# Fitting a nanobody to a greasy, acid-edged patch on a DUF1320 protein

This site poses a mixed chemical problem. Exposed leucine and proline side chains offer nonpolar surface to bury, but beside them lie glutamates, which need water or a polar partner. A binder has to cover the first without stranding the second.

The target is a DUF1320 domain-containing protein from the Bacteroidota/Chlorobiota group, possibly just one domain of it. Every structure and binding verdict here comes from computation, not experiment.

Target sequence: MYTNLNEILLEFSPEELARITGDPSGVTIDQNRVQYAIDNAKDVIDSFLRSRYPTPFDVVPSLVNFIARELAIANLYEYYNHNGFLPPTIAKRKSYAMYLLRQIQEGNLQLDNIGNFVRPTVVVNKMPENRLFNDDLLDSFVEL

Starting nanobody: EVQLVESGGGLVQAGGSLRLSCVASGISIEGGWMAWYRQPPGNERDWVATIKGDKEYYADSVKGRFTVSRDNAKNTLYLQMNSLEPEDTATYYCWDHRVRIWGQGTLVTVSS

Modelled complex:
């Protein structure tokens, strides 16, 4: 799992999360709806990164955890909020998470082989990009 | 500088009680969005309880046994823990959503 309910609760009060996941009284969180938002965020990340990294990650890098949390939060609003409204602050955070994800996909940010974030310094043409797997790439997966 | 300092942890027998404190400095806790989390040995941090305004929220595993509260005059957040179980053994942290900081944690050990 790239993120979890405990981490989502840093950004949502339990009442807010209960309401957005379908309980207008704000008492009961629909954990299946939360998990669905988390699972879809994971699928997006795996789709972007499988060209450079063995996905899914066994040891989740801290940068991947951050991206997953931000995308899961955005999914909660887009899937369950009234009319799919995405608050401007959440939209900016989603955009930043997608930017980071693209930088990892393109080789401008690297994850080390033990799952830690590695600051990019120089992009070398012999990075995993040069060992592309065309069938596995499914060029259409780049777009979300 | 904003700081949160947890205290009140210790060794207690199963079925016992403890009261944890989180003293805030540099920020007023009145009406704020604060939470208690715990980190069992070798595990990730788990949500325990949240207080926001006058409302309190609890994880299912602690509901009915734990009570979160605050004393605005002492600028202190509390967690009253009753009917403690060995599974409650963890380092307990308080969290403030506005400044997004954790305290240093206080260790609770529940023996059988």
């Amino acid at each position: 799992m790239y993120t979890n309910l405990n981490e989502i609760l840093l950004e949502f009060s339990p009442e807010e999360l209960a309401r957005i996941t379908g309980d207008p009284s704000g008492v009961t969180i629909d954990q299946n709806r939360v998990q669905y938002a988390i699972d879809n965020a994971k699928d997006v990340i795996d789709s972007f990164l499988r060209s450079r990294y063995p996905t899914p990650f066994d040891v989740v890098p801290s940068l991947v955890n951050f991206i997953a949390r931000e995308l899961a939060i955005a999914n909660l609003y887009e899937y369950y909020n009234h009319n799919g409204f995405l608050p401007p602050t959440i939209a900016k955070r989603k955009s930043y998470a997608m930017y980071l994800l693209r930088q990892i996909q393109e080789g401008n940010l690297q994850l080390d082989n033990i799952g830690n974030f590695v600051r990019p310094t120089v992009v070398v043409n012999k990075m995993p990009e040069n060992r592309l797997f065309n069938d596995d790439l499914l060029d259409s997966f780049v777009e979300l | 500088e904003v700081q949160l300092v947890e205290s009140g942890g210790g060794l207690v027998q199963a079925g016992g009680s403890l009261r944890l404190s989180c003293v805030a400095s540099g920020i007023s806790i009145e009406g704020g969005w604060m939470a208690w989390y715990r980190q069992p040995p070798g595990n990730e941090r788990d949500w325990v309880a949240t207080i926001k305004g006058d409302k309190e929220y609890y994880a299912d595993s602690v509901k009915g046994r734990f009570t979160v509260s605050r004393d605005n005059a002492k600028n202190t957040l509390y967690l009253q823990m009753n009917s403690l179980e060995p599974e409650d053994t963890a380092t307990y942290y308080c969290w403030d959503h506005r400044v997004r900081i954790w305290g240093q944690g206080t260790l609770v050990t529940v023996s059988s």

Numbering runs sequentially along each chain, without an antibody scheme. In the starting model, the nanobody's framework residues Tyr37, Asp46 and Trp47 hydrogen bond to target Asn6. Its Tyr37, Trp95 and Trp102 gather around target Leu10, while Trp47 covers target Leu9 and Pro14.

All mutations are in the nanobody. Each variant is built on, and compared with, the best design so far, called the reference.

## Variant 1

This variant has phenylalanine in place of Trp33, tryptophan in place of Tyr57 and glutamate in place of His97. Trp33, in CDR1, lies across target Glu11, Phe12 and Ser13. Tyr57, in CDR2, rests on target Pro14 and Glu15, hydrogen bonding to the latter, and His97, in CDR3, grazes target Leu10 and Glu11.

Predicted affinity decreases, and no reliable pose emerges. An acid near target Glu11 may be unwelcome, though either aromatic swap could also spoil the fit.

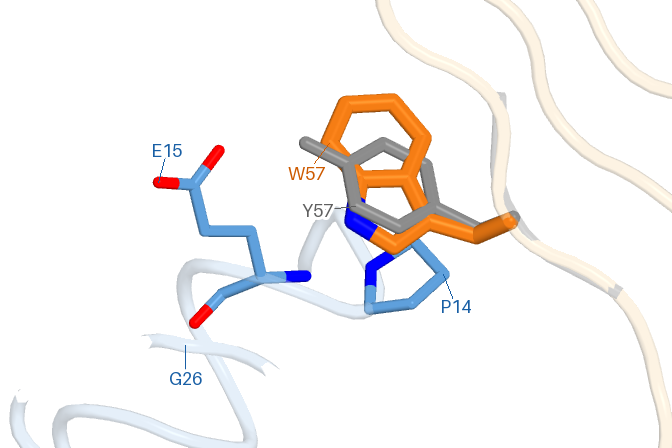
Tryptophan in place of Tyr57 near target Pro14, Glu15 and Gly26, with the old side chain gray, the new orange and the target blue. These views use one predicted model apiece and draw its polar contacts as dashes; some don't hold up in repeat predictions, and the text doesn't count them.

## Variant 2

Phenylalanine in place of Tyr57 removes only the hydroxyl from the ring that contacts target Pro14 and Glu15.

The mutation is predicted to strengthen binding, and this becomes the reference. The ring keeps both packing contacts, but the hydrogen bond goes, as does a salt bridge from nanobody Lys52 to target Glu16. Those links seem dispensable, though the contacts do not explain the gain.

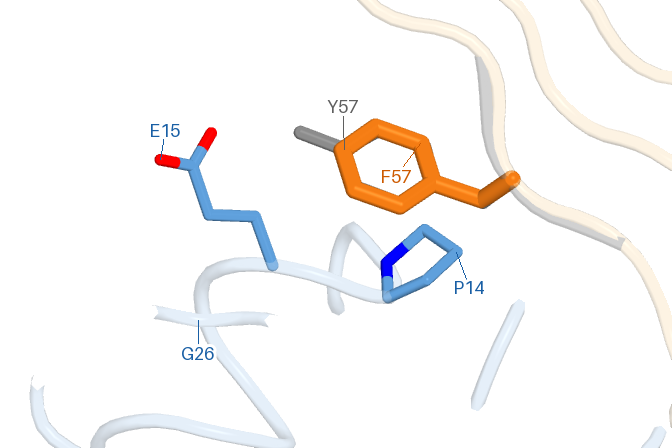
Phenylalanine in place of Tyr57, beside target Pro14, Glu15 and Gly26.

## Variant 3

Next come proline in place of Thr50, arginine in place of Lys52 and glutamate in place of Arg100. In CDR2, Thr50 sits against target Pro14 and Lys52 brushes target Ser13. Arg100, in CDR3, pairs with target Glu11 but also lies near target Arg93.

Predicted affinity decreases sharply, leaving no dependable pose. The charge reversal probably sets acid against acid, and proline may distort the strand.

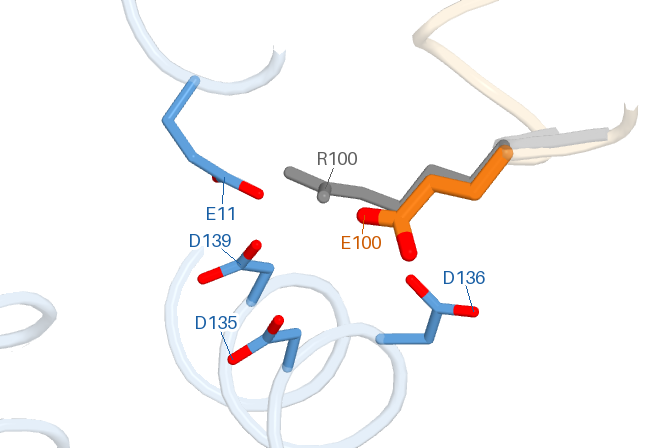
Glutamate in place of Arg100, with target Glu11, Asp135, Asp136 and Asp139.

## Variant 4

Here we have tyrosine in place of Lys55 and leucine in place of Phe57. Lys55, in CDR2, forms a salt bridge with target Glu15, close to the like charge of target Arg19. Phe57 covers target Pro14 and Glu15.

The pair is predicted to weaken binding greatly, and the complex cannot be placed with confidence. Two bulky, largely nonpolar groups may leave target Glu15 poorly solvated.

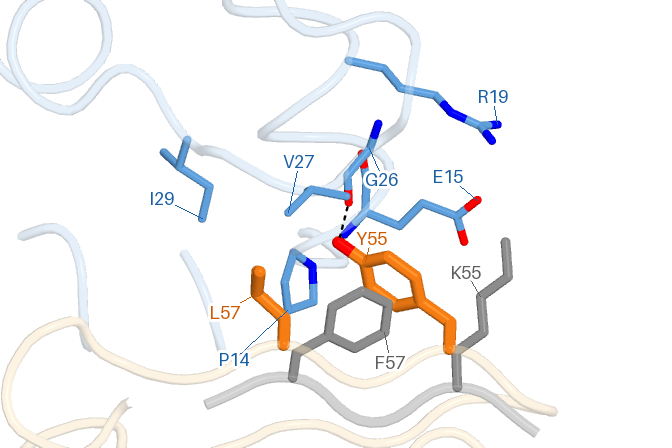
Tyrosine in place of Lys55 and leucine in place of Phe57, near target Pro14, Glu15 and Arg19.

## Variant 5

This one puts alanine in place of Gly32, threonine in place of Glu56 and asparagine in place of Phe57. Only Phe57 has steady contacts, with target Pro14 and Glu15.

Predicted affinity increases, and all three mutations enter the reference. The pose shifts: Asn57 stays on target Pro14 and hydrogen bonds to the backbone of target Gly26, while nanobody Lys55 loses its salt bridge. The new bond is a plausible cause, but the other two mutations could help indirectly, by shaping the loops or removing negative charge.

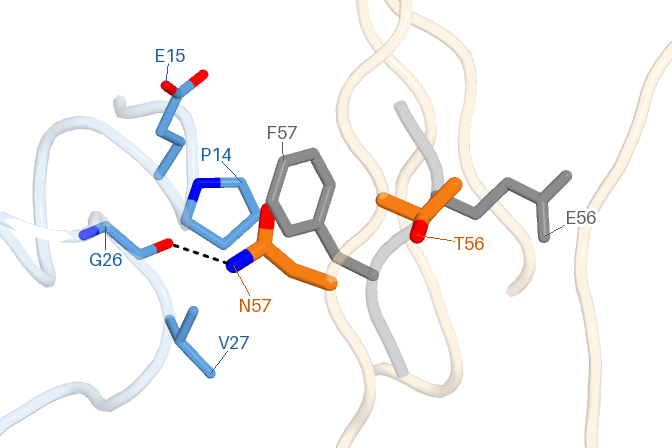
Asparagine in place of Phe57 and threonine in place of Glu56, near target Pro14, Glu15 and Gly26.

## Variant 6

Serine in place of Asn57 shortens the side chain that reaches target Pro14 and the Gly26 backbone.

Predicted affinity is essentially unchanged, so the reference stands. In a shifted pose, serine touches target Pro14 without the hydrogen bond. That suggests the bond matters less than it first appeared.

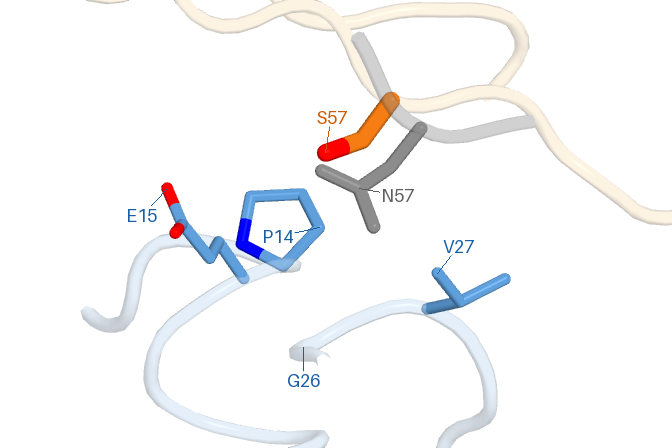
Serine in place of Asn57, beside target Pro14, Glu15, Gly26 and Val27.

## Variant 7

The mutations are tryptophan in place of Thr50, histidine in place of Lys55 and lysine in place of Arg100. The old residues meet target Pro14, Glu15 and Glu11, respectively.

Together they are predicted to weaken binding severely, with no trustworthy pose. Lysine preserves the charge at 100, so suspicion falls more on an indole crowding target Pro14.

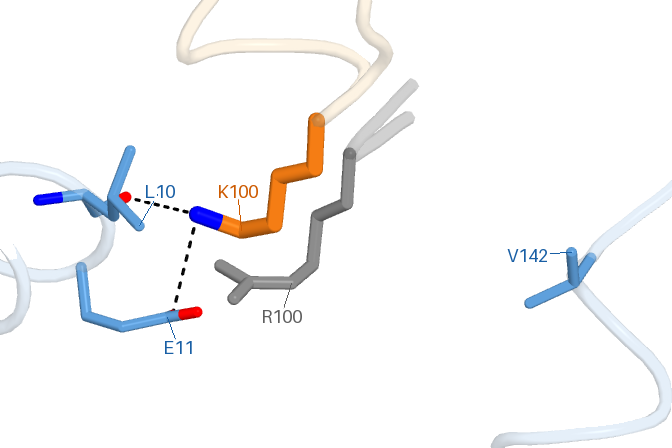
Lysine in place of Arg100, with target Leu10, Glu11 and Val142.

## Variant 8

Now take glutamate in place of Trp33 and aspartate in place of Asn57. Trp33 spans target Glu11 to Ser13, and Asn57 contacts target Pro14 and Gly26.

Predicted affinity decreases steeply, and the model settles on no clear pose. Both acids would approach an already acidic surface, and the broad tryptophan contact is sacrificed.

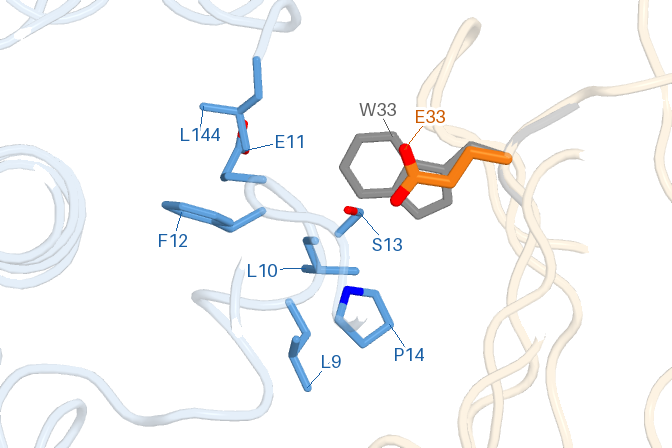
Glutamate in place of Trp33, facing target Glu11, Phe12 and Ser13.

## Variant 9

This variant carries isoleucine in place of Thr50, tryptophan in place of Arg98 and aspartate in place of Arg100. Thr50 touches target Pro14, Arg98 in CDR3 has no steady partner, and Arg100 pairs with target Glu11.

The combination is predicted to weaken binding markedly and gives no credible pose. As in variant 3, repulsion from target Glu11 is a likely contributor.

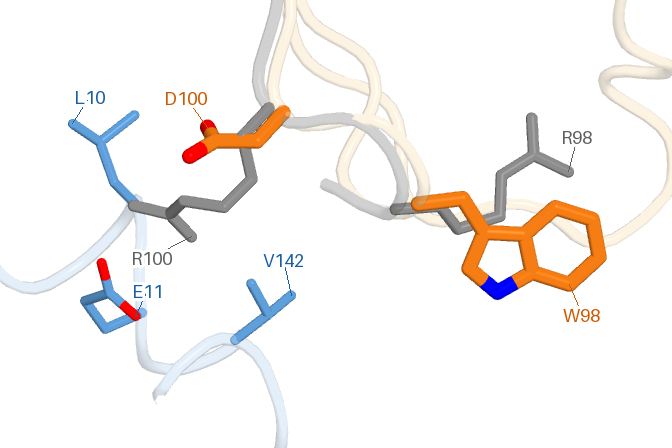
Tryptophan in place of Arg98 and aspartate in place of Arg100, near target Leu10 and Glu11.

## Variant 10

Here the nanobody has arginine in place of Lys52, leucine in place of Lys55 and lysine in place of His97. Lys52 skims target Ser13 and Glu16, Lys55 leans on target Glu15, and His97 just reaches target Leu10.

Predicted affinity holds about level, and the reference is kept. Lys97 lies against target Leu10 and forms a salt bridge with Glu11, while Arg52 and Leu55 make only glancing contact. As the pose shifts, nanobody Tyr37 and Lys63 gain hydrogen bonds to the backbone of target Leu10 and Val27, and Asn57 reaches target Glu15. These additions may be offset by the looser contact at 55.

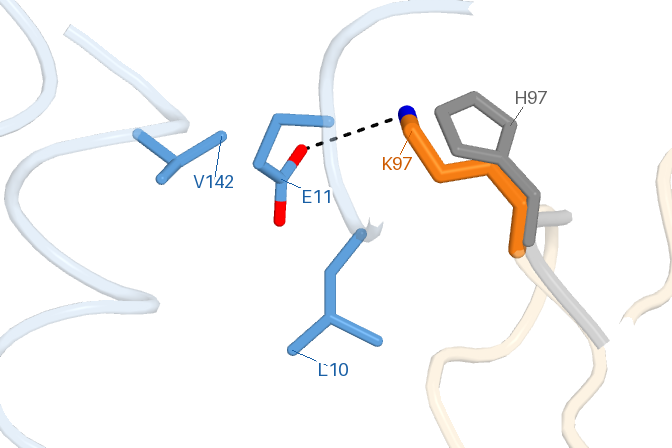
Lysine in place of His97, with target Leu10, Glu11 and Val142.

## Variant 11

The next set is valine in place of Thr50, phenylalanine in place of His97 and leucine in place of Arg98. Thr50 contacts target Pro14, His97 grazes target Leu10, and Arg98 has no lasting contact.

A large decrease in predicted affinity follows, without a reliable pose. Valine nearly matches threonine in size, so lost polarity or charge seems likelier than crowding at 50.

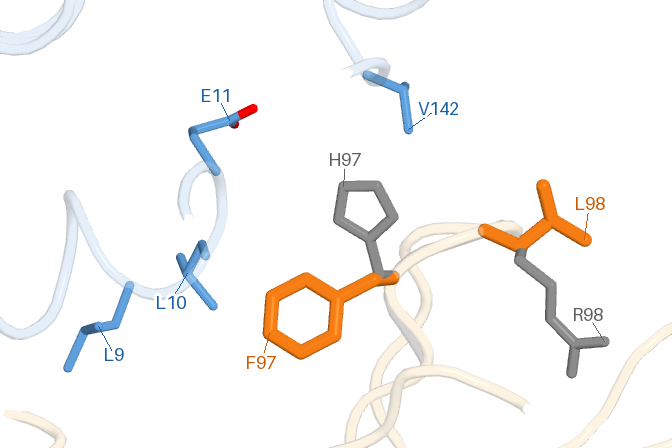
Phenylalanine in place of His97 and leucine in place of Arg98, near target Leu9, Leu10 and Glu11.

## Variant 12

Histidine in place of Lys52 accompanies valine in place of Arg98. Lys52 only brushes target Ser13 and Glu16, and Arg98 holds nothing steadily.

These mutations are predicted to weaken binding substantially. Neither new residue makes steady contact in the shifted pose, and nanobody Lys55 even regains its salt bridge to target Glu15. The contacts do not explain the loss, but removing two positive charges may reduce long-range attraction to the acidic target.

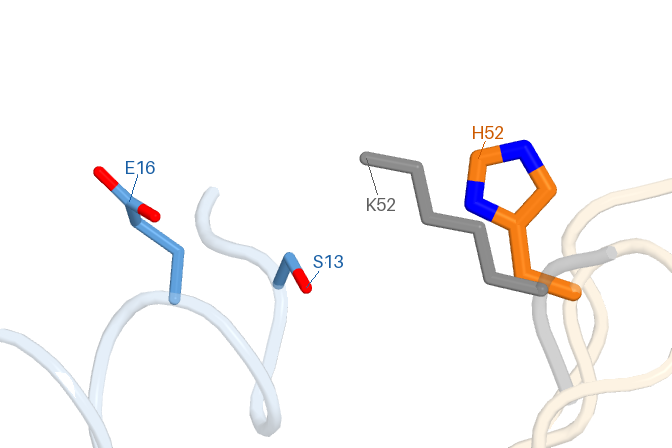
Histidine in place of Lys52, near target Ser13 and Glu16.

## Variant 13

This variant combines arginine in place of Lys52, tyrosine in place of Asn57 and threonine in place of Val99. Lys52 lightly touches target Ser13 and Glu16, Asn57 meets target Pro14 and Gly26, and Val99 in CDR3 has no steady contact.

Predicted affinity decreases heavily, and no convincing pose remains. Arg52 was tolerated in variant 10 and Tyr57 docked in the starting design, so the cause may be Thr99 or the combination.

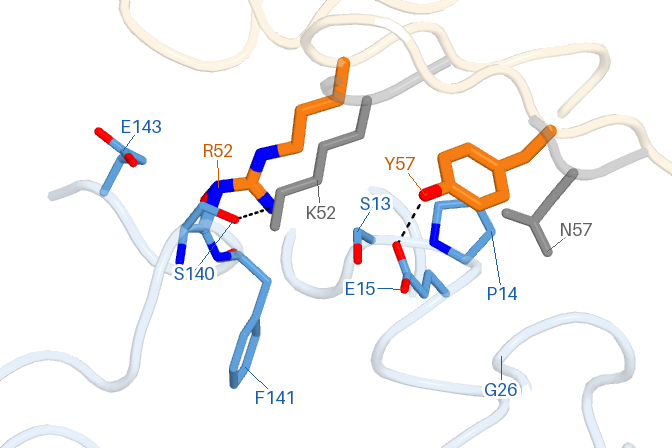
Tyrosine in place of Asn57 and arginine in place of Lys52, near target Ser13, Pro14, Glu15 and Gly26.

## Variant 14

Consider serine in place of Lys55 and lysine in place of Arg100. Lys55 rests against target Glu15, and Arg100 forms the salt bridge to target Glu11.

The pair is predicted to strengthen binding and becomes the reference. Ser55 hydrogen bonds to target Glu15, and Lys100 keeps the salt bridge. The pose shifts, adding a hydrogen bond from nanobody Tyr37 to the target Leu10 backbone and bringing Asn57 against target Glu15. Smaller side chains may let the surfaces seat better, although neither mutation is tested alone.

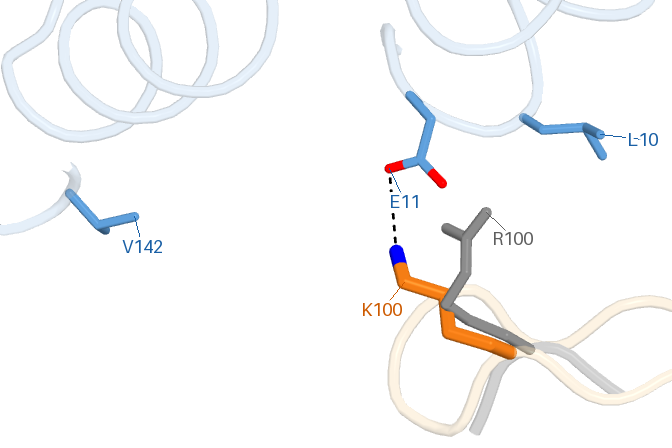
Lysine in place of Arg100, beside target Leu10, Glu11 and Val142.

## Variant 15

Here are alanine in place of Thr50, isoleucine in place of Ser55 and leucine in place of Trp95. Thr50 touches target Pro14, Ser55 hydrogen bonds to target Glu15, and Trp95 in CDR3 covers target Leu10.

Predicted affinity decreases sharply, with no well-defined pose. The smaller residues probably leave gaps over both nonpolar contacts, and isoleucine cannot replace the serine hydroxyl.

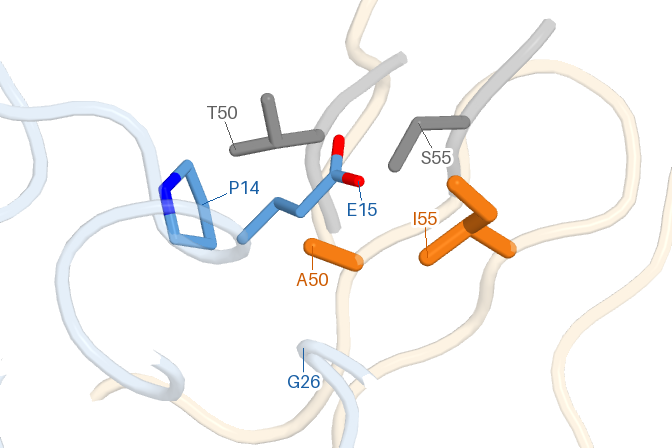
Isoleucine in place of Ser55 and alanine in place of Thr50, near target Pro14, Glu15 and Gly26.

## Variant 16

This variant has arginine in place of Trp33, arginine in place of Asn57 and tyrosine in place of His97. Trp33 covers target Glu11 to Ser13, Asn57 contacts target Pro14, Glu15 and Gly26, and His97 skims target Leu10 and Glu11.

The set is predicted to weaken binding greatly, and no dependable pose is found. Extra positive charge apparently cannot make up for the lost indole or altered shape.

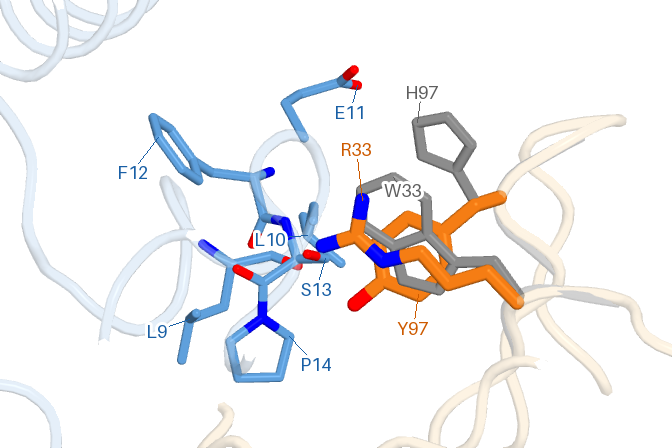
Arginine in place of Trp33 and tyrosine in place of His97, facing target Leu9 through Pro14.

## The final design

Variant 14 is the best overall, with far higher predicted affinity than the start and an interface modelled with moderate confidence. It carries Ala32, Ser55, Thr56, Asn57 and Lys100.

Final nanobody: EVQLVESGGGLVQAGGSLRLSCVASGISIEGAWMAWYRQPPGNERDWVATIKGDSTNYADSVKGRFTVSRDNAKNTLYLQMNSLEPEDTATYYCWDHRVKIWGQGTLVTVSS

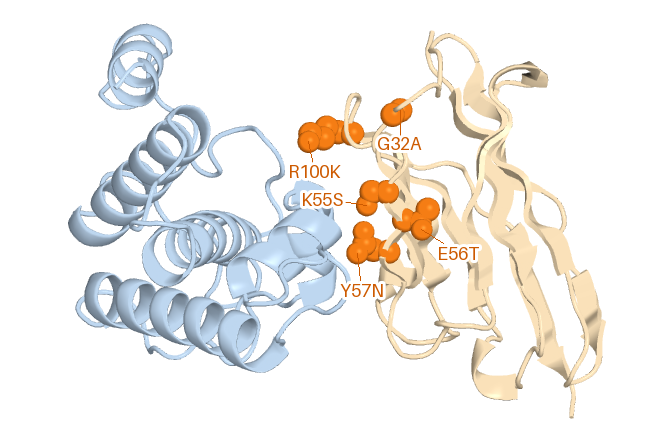
The final complex, with the target pale blue, the nanobody pale orange and the side chains that differ from the start as orange spheres.

## What this target wants

The predictions favor an aromatic core, with nanobody Trp33 over target Glu11 to Ser13, Trp47 on target Leu9 and Pro14, and Tyr37, Trp95 and Trp102 around target Leu10. Nanobody Tyr37, Asp46 and Trp47 also hydrogen bond to target Asn6. Of these, only Trp33 and Trp95 are mutated, so the rest are supported by contacts alone.

Around that core, the models prefer threonine at 50 against target Pro14, serine at 55 for target Glu15, a small polar residue such as asparagine or serine at 57, and a positive charge at 100 for target Glu11.

They disfavor new acids facing the target's glutamates, and replacing Trp33, Thr50, Trp95 or even the noncontacting Arg98. Each of those warnings comes from combined mutations, so it marks a risk without isolating a cause.